User: The target is a bacterial DUF6265 domain-containing protein.

Target sequence: MKTAFAAAGTAAAAAAALIAGSAGAAPLNADAIGQLGWLSGCWAAPGAEAGSSEQWMAPAGGTLLGMSRTVKNGKTTAWEFLQIREVDGQLAYVAKPNGQPEASFKLVSLEGSSAVFENPQHDFPQRIVYKRDGDKLQARIEGTMNGKARGKDFPLQRVGCEGK

Starting minibinder: MRLYDFDDELIEELFETAANLYKKEIKTGEPLPEDEQELLESAKRMLKAAGVSDEKIYNYGKKLVEED

Computed backbone of the complex, before any changes:
Amino acid sequence: MKTAFAAAGTAAAAAAALIAGSAGAAPLNADAIGQLGWLSGCWAAPGAEAGSSEQWMAPAGGTLLGMSRTVKNGKTTAWEFLQIREVDGQLAYVAKPNGQPEASFKLVSLEGSSAVFENPQHDFPQRIVYKRDGDKLQARIEGTMNGKARGKDFPLQRVGCEGK
Amino acid sequence: MRLYDFDDELIEELFETAANLYKKEIKTGEPLPEDEQELLESAKRMLKAAGVSDEKIYNYGKKLVEED
Repeated sequence: MKTAFAAAGTAAAAAAALIAGSAGAAPLNADAIGQLGWLSGCWAAPGAEAGSSEQWMAPAGGTLLGMSRTVKNGKTTAWEFLQIREVDGQLAYVAKPNGQPEASFKLVSLEGSSAVFENPQHDFPQRIVYKRDGDKLQARIEGTMNGKARGKDFPLQRVGCEGK
Repeated sequence: MRLYDFDDELIEELFETAANLYKKEIKTGEPLPEDEQELLESAKRMLKAAGVSDEKIYNYGKKLVEED
């Protein structure tokens, strides 16, 4: 006589959980790291001073590892250790500049050879964009800086990894 | 790419913004409104990453008050 109200309540809760589960479709995780393999290689801006480059190792172990270096007037003035790896179950761009704290940007879009990473809490940028077309890699940073929308493009070209 | 790879024009703009916010704070003797305080702290973090100390920014803001 009292069994009907307990069964109805449980069934309704289970149906709602299934709907919520589909709305929580998972972002790409470490298993998808190979889909970013197009980023691998060595890249430099046309006309950049020798030694200024961005380099990415091939995907392995659920990660991409990379480095960037800036050379000005014959001296290294900046470098940055780069990772794309899982952070809280989601691939993220993790950058550690020399002398600065690490910052993490979640992968929010990956389509073919185009990827977007975001951190809305970062001062600037809040978005990092990479797009590859053959031997060209278009890198972009964008967001709000000083209360204004700003963006900067970094057109890169594939180069030999031997530092030439 | 370096996260704080700012050219000289952007660094100068950030410095001027932060120094003028310090100028306002010094001149009024009161805390900045919340949105301006956040802007100042954000500019200071970016300037620090570019090798510009908070002391330099504050001293310039103070100089601007004295030159008014």

All structures and binding effects here are computed, not measured.

Binder R45, in helix 2, forms a salt bridge with target D123. Tell me whether the R45→N variant is predicted to gain or lose affinity.

Model: It loses predicted affinity, so the starting design remains the incumbent, our best so far. No reliable pose emerges. Asparagine is short and neutral, so it probably cannot replace the charge pairing.

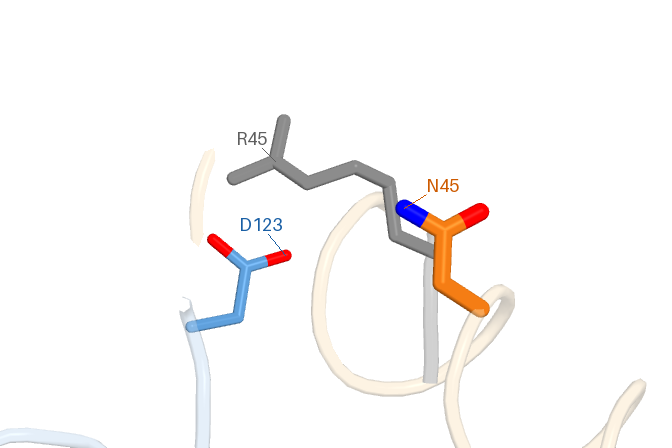
R45→N near target D123, with the old side chain gray, the new one orange and target residues blue. In every panel, a dashed line is a polar contact in that particular model; the text counts only contacts that most of the models share.

User: M1, in the binder's N-terminal loop, has a backbone hydrogen bond to target E54 and rests against F154. Is M1→R expected to bind worse?

Model: No, about equally in the predictions, and the incumbent stays. Arginine's backbone bonds to target Y93 and Y130, and the residue touches A139 and F154. Its long carbon stem may stand in for methionine.

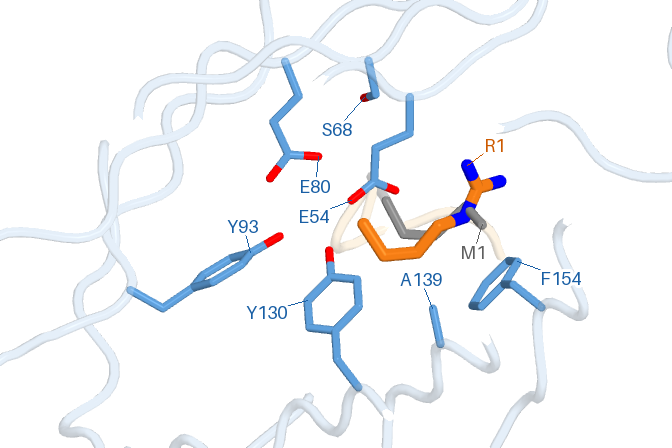
M1→R among target E54, Y93, Y130, A139 and F154.

User: The backbone of binder loop residue D5 hydrogen-bonds to target K152. Could D5→K boost predicted binding?

Model: No, it is predicted to reduce binding. The pose is uncertain, but a lysine here may be repelled by target K152.

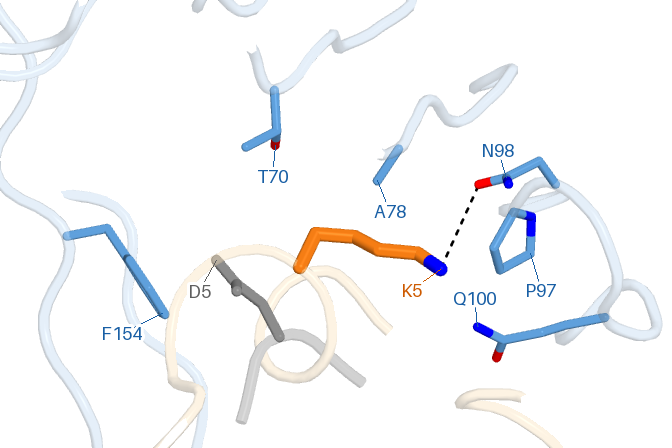
D5→K with target T70, A78, P97, N98, Q100 and F154.

User: Binder S42, in helix 2, hydrogen-bonds to target D123. If we make S42→E, do we lose predicted affinity?

Model: Yes, computed affinity falls. The binder cannot be placed confidently, though putting one carboxylate beside another is a plausible cause.

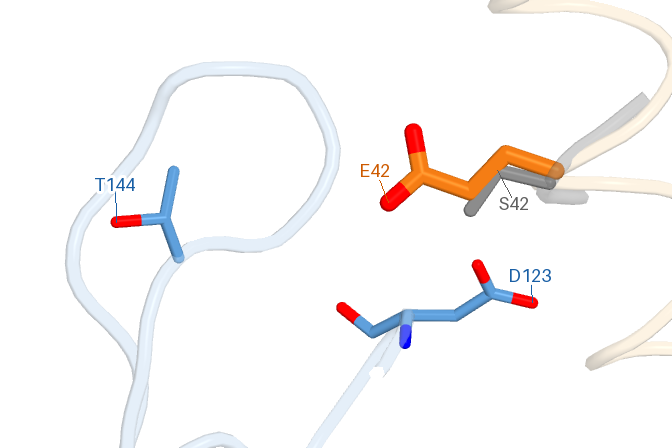
S42→E with target D123 and T144.

User: Binder E13, in helix 1, forms salt bridges with target K148 and R150. If you tried E13→L, what would you anticipate?

Model: Essentially no change in predicted binding, so the incumbent stands. Leucine lies against target R150, and binder R2 and Y4 gain contacts with target E80 and P97. New packing may offset the lost bridges.

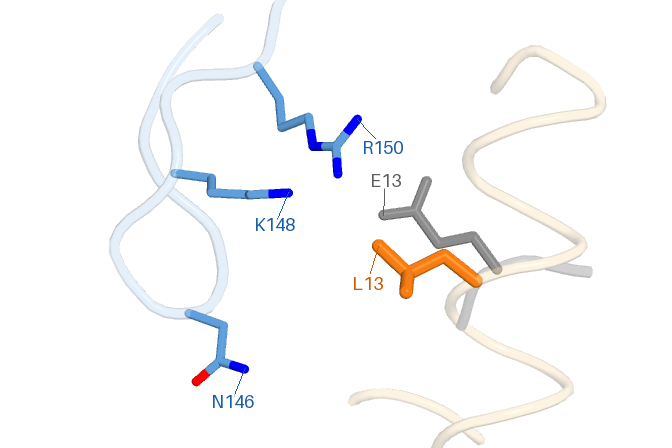
E13→L beside target N146, K148 and R150.

User: Binder loop residue L3 nestles against target A95, F105 and P125. Tell me whether L3→K gains or loses predicted affinity.

Model: It is predicted to lose affinity, with no dependable pose. These nonpolar neighbors probably accommodate a charge poorly.

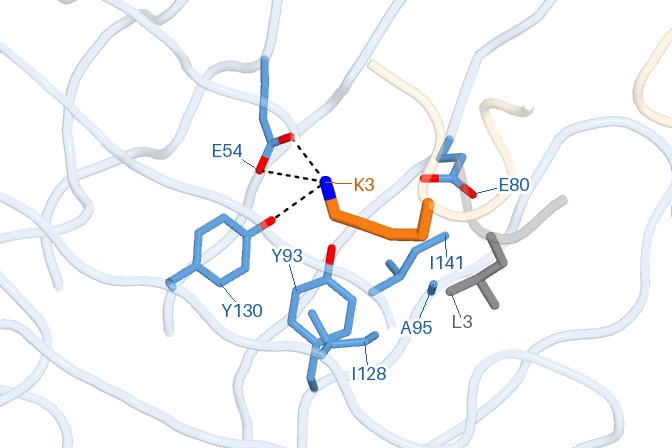
L3→K with target E54, E80, Y93, A95 and I128.

User: Binder E13 still pairs with target K148 and R150. Is the E13→D variant expected to bind worse?

Model: No, it is modelled to bind better and becomes the incumbent. The shorter acid keeps only the bridge to target R150, while binder R2, Y4 and F6 gain contacts with target E80, P97 and I141, respectively. A few others disappear. The binder may settle more favorably, but leucine produces several of the same shifts, so the contacts explain this only partly.

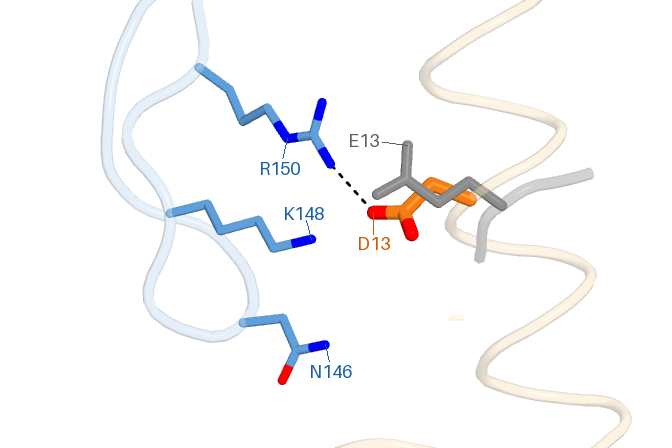
E13→D beside target N146, K148 and R150.

User: In this incumbent, L3 touches target A95, F105, P125 and I128, with a backbone hydrogen bond to E80. Could L3→K boost predicted binding here?

Model: No, predicted binding drops sharply. Again there is no trustworthy pose, and the likely problem is burying a charge in a hydrophobic pocket.

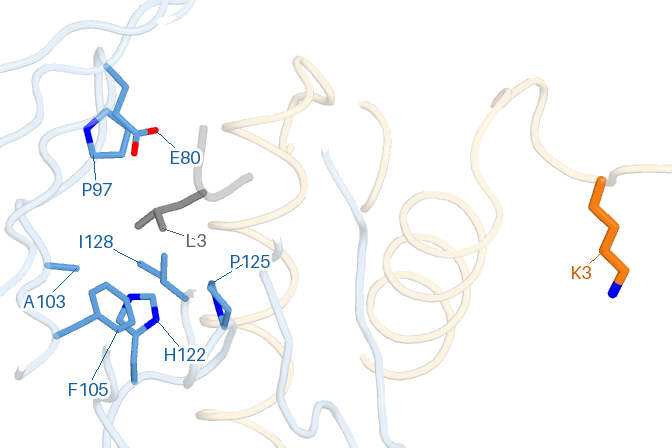
L3→K laid onto the earlier design's pose, with target E80, F105, P125 and I128.

User: Binder D5 now has both a backbone hydrogen bond and a salt bridge to target K152, and touches F154. If we make D5→G, do we lose predicted affinity?

Model: Yes, modelled affinity falls. Glycine only grazes those two residues. Removing the acid sacrifices the charge pair and may also loosen the loop.

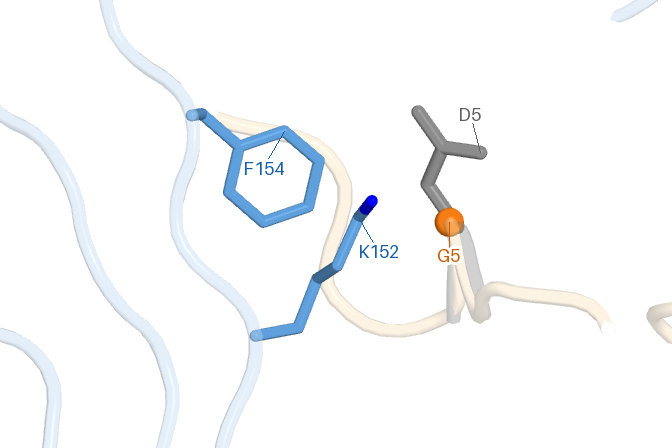
D5→G beside target K152 and F154.

User: Binder M1 now contacts target I128, Y130, A139, I141 and F154, with backbone bonds to E54 and Y130. What would you anticipate from M1→I?

Model: A predicted improvement, which is carried forward. Isoleucine keeps both bonds, adds one from its backbone to target Y93, and touches Y130, I141 and F154. Its stiffer, branched side chain may position the terminus better for hydrogen bonding.

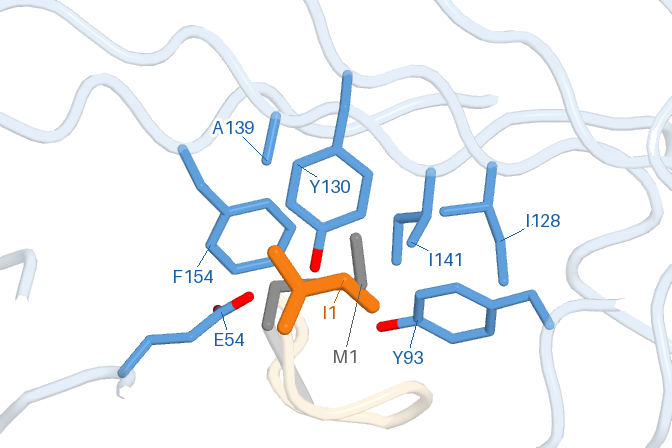
M1→I among target E54, Y93, Y130, I141 and F154.

User: Binder L10, in helix 1, leans on target F124 and R150. Tell me whether L10→M gains or loses predicted affinity.

Model: It gains predicted affinity and joins the incumbent. Methionine retains both contacts and also reaches target M145 and G151, while contacts at the binder's N-terminus rearrange. A longer, flexible hydrophobic chain probably follows this surface more closely.

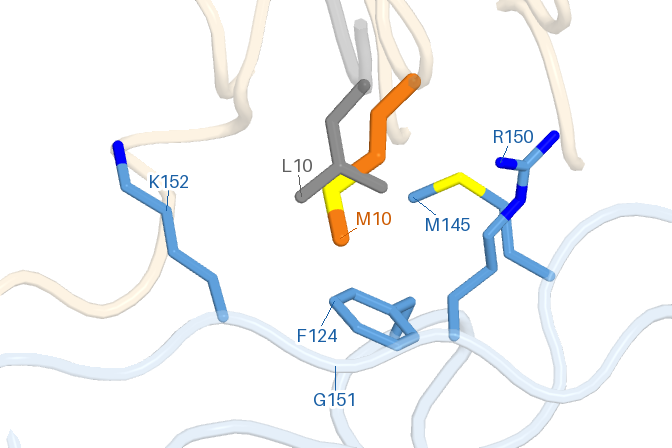
L10→M with target F124, M145, R150 and G151.

User: Binder E9, also in helix 1, lies against target R150 and forms a salt bridge with it. Is E9→D expected to bind worse?

Model: No, it is expected to bind about equally, so E9 stays. Aspartate keeps the bridge without the packing, and binder D7 gains a bridge to target K152. These differences may cancel.

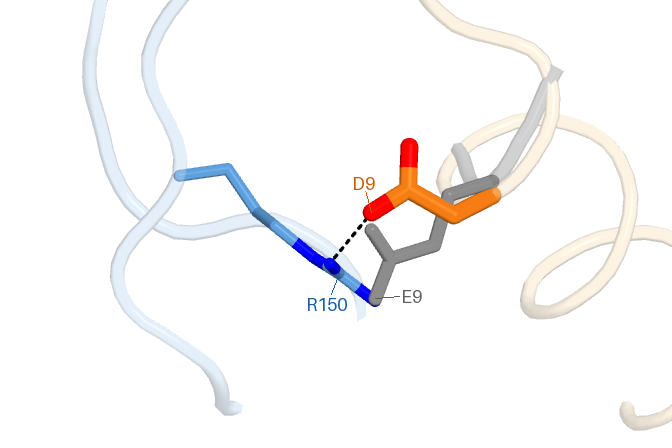
E9→D beside target R150.

User: Binder L3 now sits against target P97, F105, P125 and I128, its backbone bonded to E80. In helix 2, binder L39 and A49 just brush target N146 and Q100. Could L3→F, L39→P and A49→L together boost predicted binding?

Model: No, they greatly reduce predicted binding. Phenylalanine occupies the pocket without the bond to target E80, proline makes no lasting contact, and leucine meets target N98 and Q100. Binder I1 loses its bonds to target E54 and Y130. The ring may displace the terminus and proline may distort the helix, but this variant cannot separate their effects.

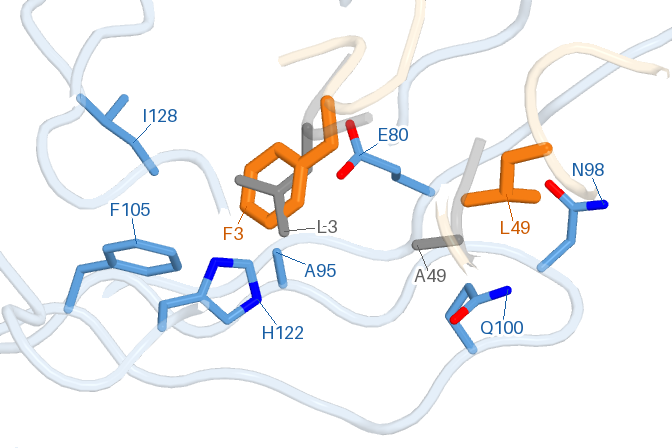
L3→F and A49→L with target E80, A95, N98, Q100 and F105.

User: In the binder's helix 2, L39 and K48 only skim target N146 and Q100, and A43 has no consistent partner. If we make L39→Q, A43→N and K48→S, do we lose predicted affinity?

Model: No, we gain predicted affinity, and all three enter the incumbent. Binder Q39 and N43 both hydrogen-bond to target N146. Serine remains at the fringe of target Q100, which binder A49 now contacts. Pairing amides with an amide plausibly helps, although no single change can be credited.

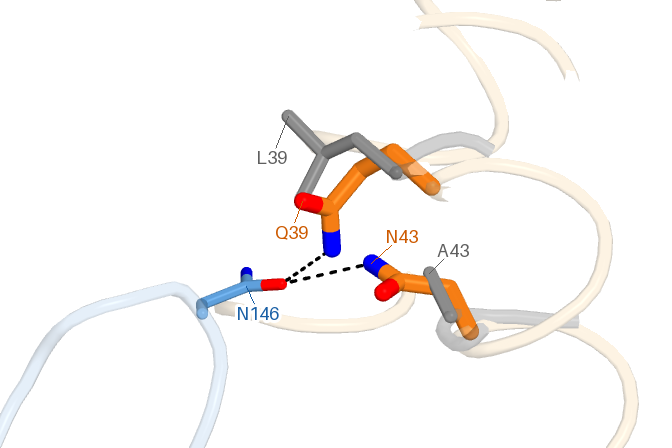
L39→Q and A43→N around target N146.

User: Binder M46, in helix 2, fits against target D123, F124 and M145. If you tried M46→H, what would you anticipate?

Model: A decline in predicted binding. Histidine hydrogen-bonds to target D123 and the F124 backbone but no longer reaches M145. The polar bonds apparently do not repay the lost hydrophobic contact.

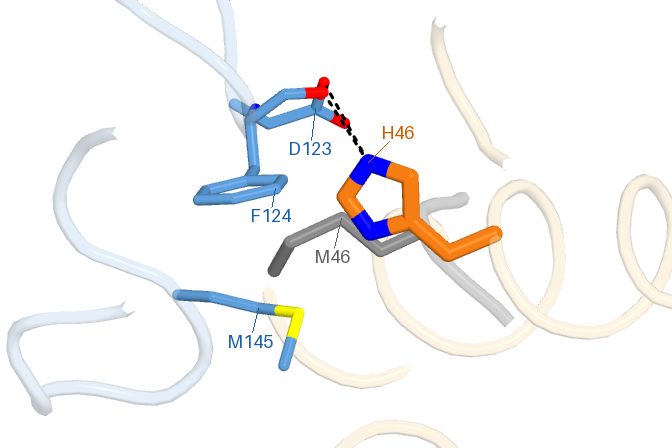
M46→H beside target D123, F124 and M145.

User: Starting from that same methionine and its contacts, tell me whether M46→R gains or loses predicted affinity.

Model: It loses a great deal of predicted affinity. Arginine forms a salt bridge with target D123 and bonds to the F124 backbone, but gives up packing against F124 and M145. Binder R45 loses its own bridge, and binder Q39 and N43 lose their bonds to target N146. The new charge seems to compete with an existing pair and disturb the helix's placement.

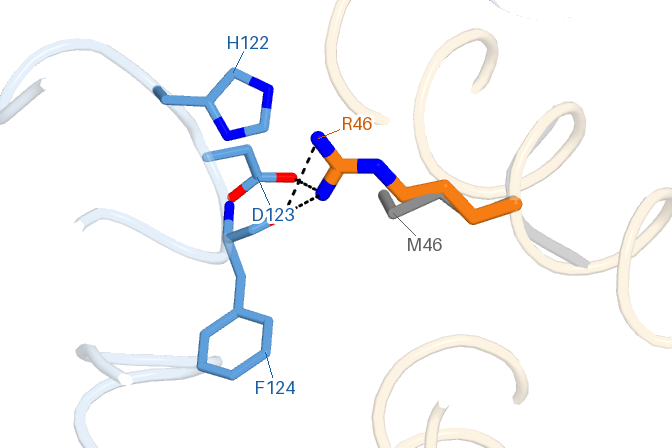
M46→R with target H122, D123 and F124, the old binder laid onto the new pose.

User: Binder I1 contacts target Y93, I128, A139, R140, I141 and F154, with backbone bonds to E54, Y93 and Y130. Is I1→E expected to bind worse?

Model: Yes, it is modelled to bind worse. Glutamate loses that network and makes only glancing contact with target S68 and E80. An acid probably suits neither the hydrophobic lining nor the target's nearby E54 and E80.

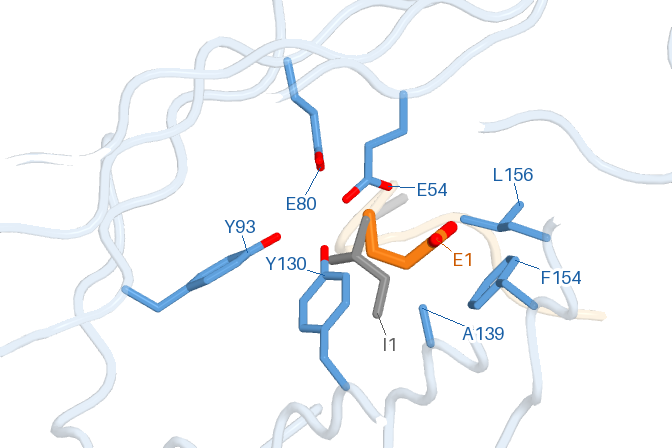
I1→E with target E54, E80, Y93, Y130 and F154.

User: Binder A49 rests against target Q100. Could A49→L alone boost predicted binding?

Model: No, it is expected to reduce binding. Leucine keeps that contact and adds a backbone bond to target Q100, but binder I1 loses its hold on target Y93 and R140. The extra bulk may shift the binder at the terminus's expense.

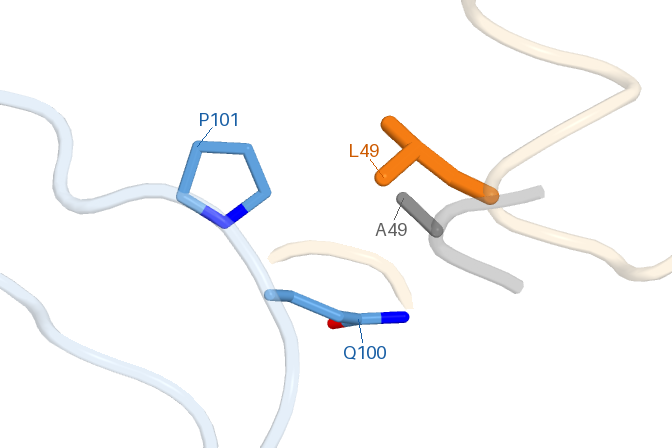
A49→L beside target Q100 and P101.

User: Binder L3 fills the pocket by target F105, binder loop residue F6 touches target F124, I141 and M145, and binder R45 pairs with target D123. If we make L3→W, F6→L and R45→T, do we lose predicted affinity?

Model: Yes, computed affinity falls steeply. Tryptophan touches target P97, A103, H122, P125 and I141 but loses F105, I128 and the E80 bond. Leucine keeps only target F124, threonine finds no stable partner, and binder I1 loses its bond to target E54. Crowding, reduced packing and the missing bridge could all contribute.

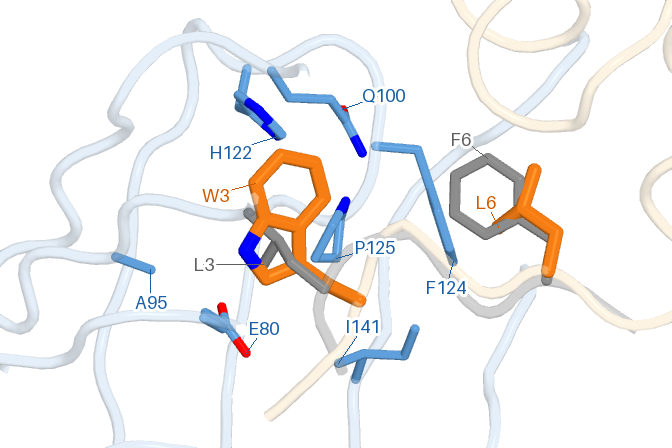
L3→W and F6→L with target E80, H122, F124, P125 and I141.

User: Which design is best overall?

Model: The incumbent carrying M1→I, L10→M, E13→D, L39→Q, A43→N and K48→S. It is predicted to bind far better than the start, with a confidently modelled interface.

Final sequence: IRLYDFDDEMIEDLFETAANLYKKEIKTGEPLPEDEQEQLESNKRMLSAAGVSDEKIYNYGKKLVEED

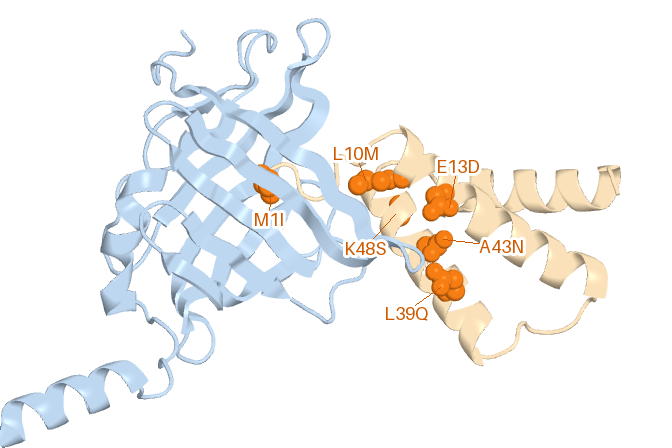
The final complex, with the target pale blue, the binder pale orange and side chains that differ from the start as orange spheres.

User: What does this target want from a binder?

Model: The predictions favor an N-terminal loop that combines hydrophobic side chains with backbone hydrogen bonds. Branched I1 fits by target Y93, I141 and F154, and medium-sized L3 by target F105, P125 and I128. The binder's aromatic Y4 and F6 meet target H122 and F124, while its acidic D5 pairs with target K152.

In helix 1, they favor flexible, nonpolar M10 against target F124 and M145, and a short acid at binder position 13, which bridges target K148 and R150 in the final model. Either acid serves at position 9. In helix 2, they favor hydrophobic M46, small A49, and S42 and R45 as partners for target D123. Amides at binder positions 39 and 43 suit target N146, though the evidence comes from a combined variant.

They disfavor an acid at binder position 1 or 42, lysine at 3, losing the charge at 5 or 45, polar or charged replacements at 46, and added bulk at 49. Large rings at 3 and proline in helix 2 are also suspect, but appear only alongside other changes.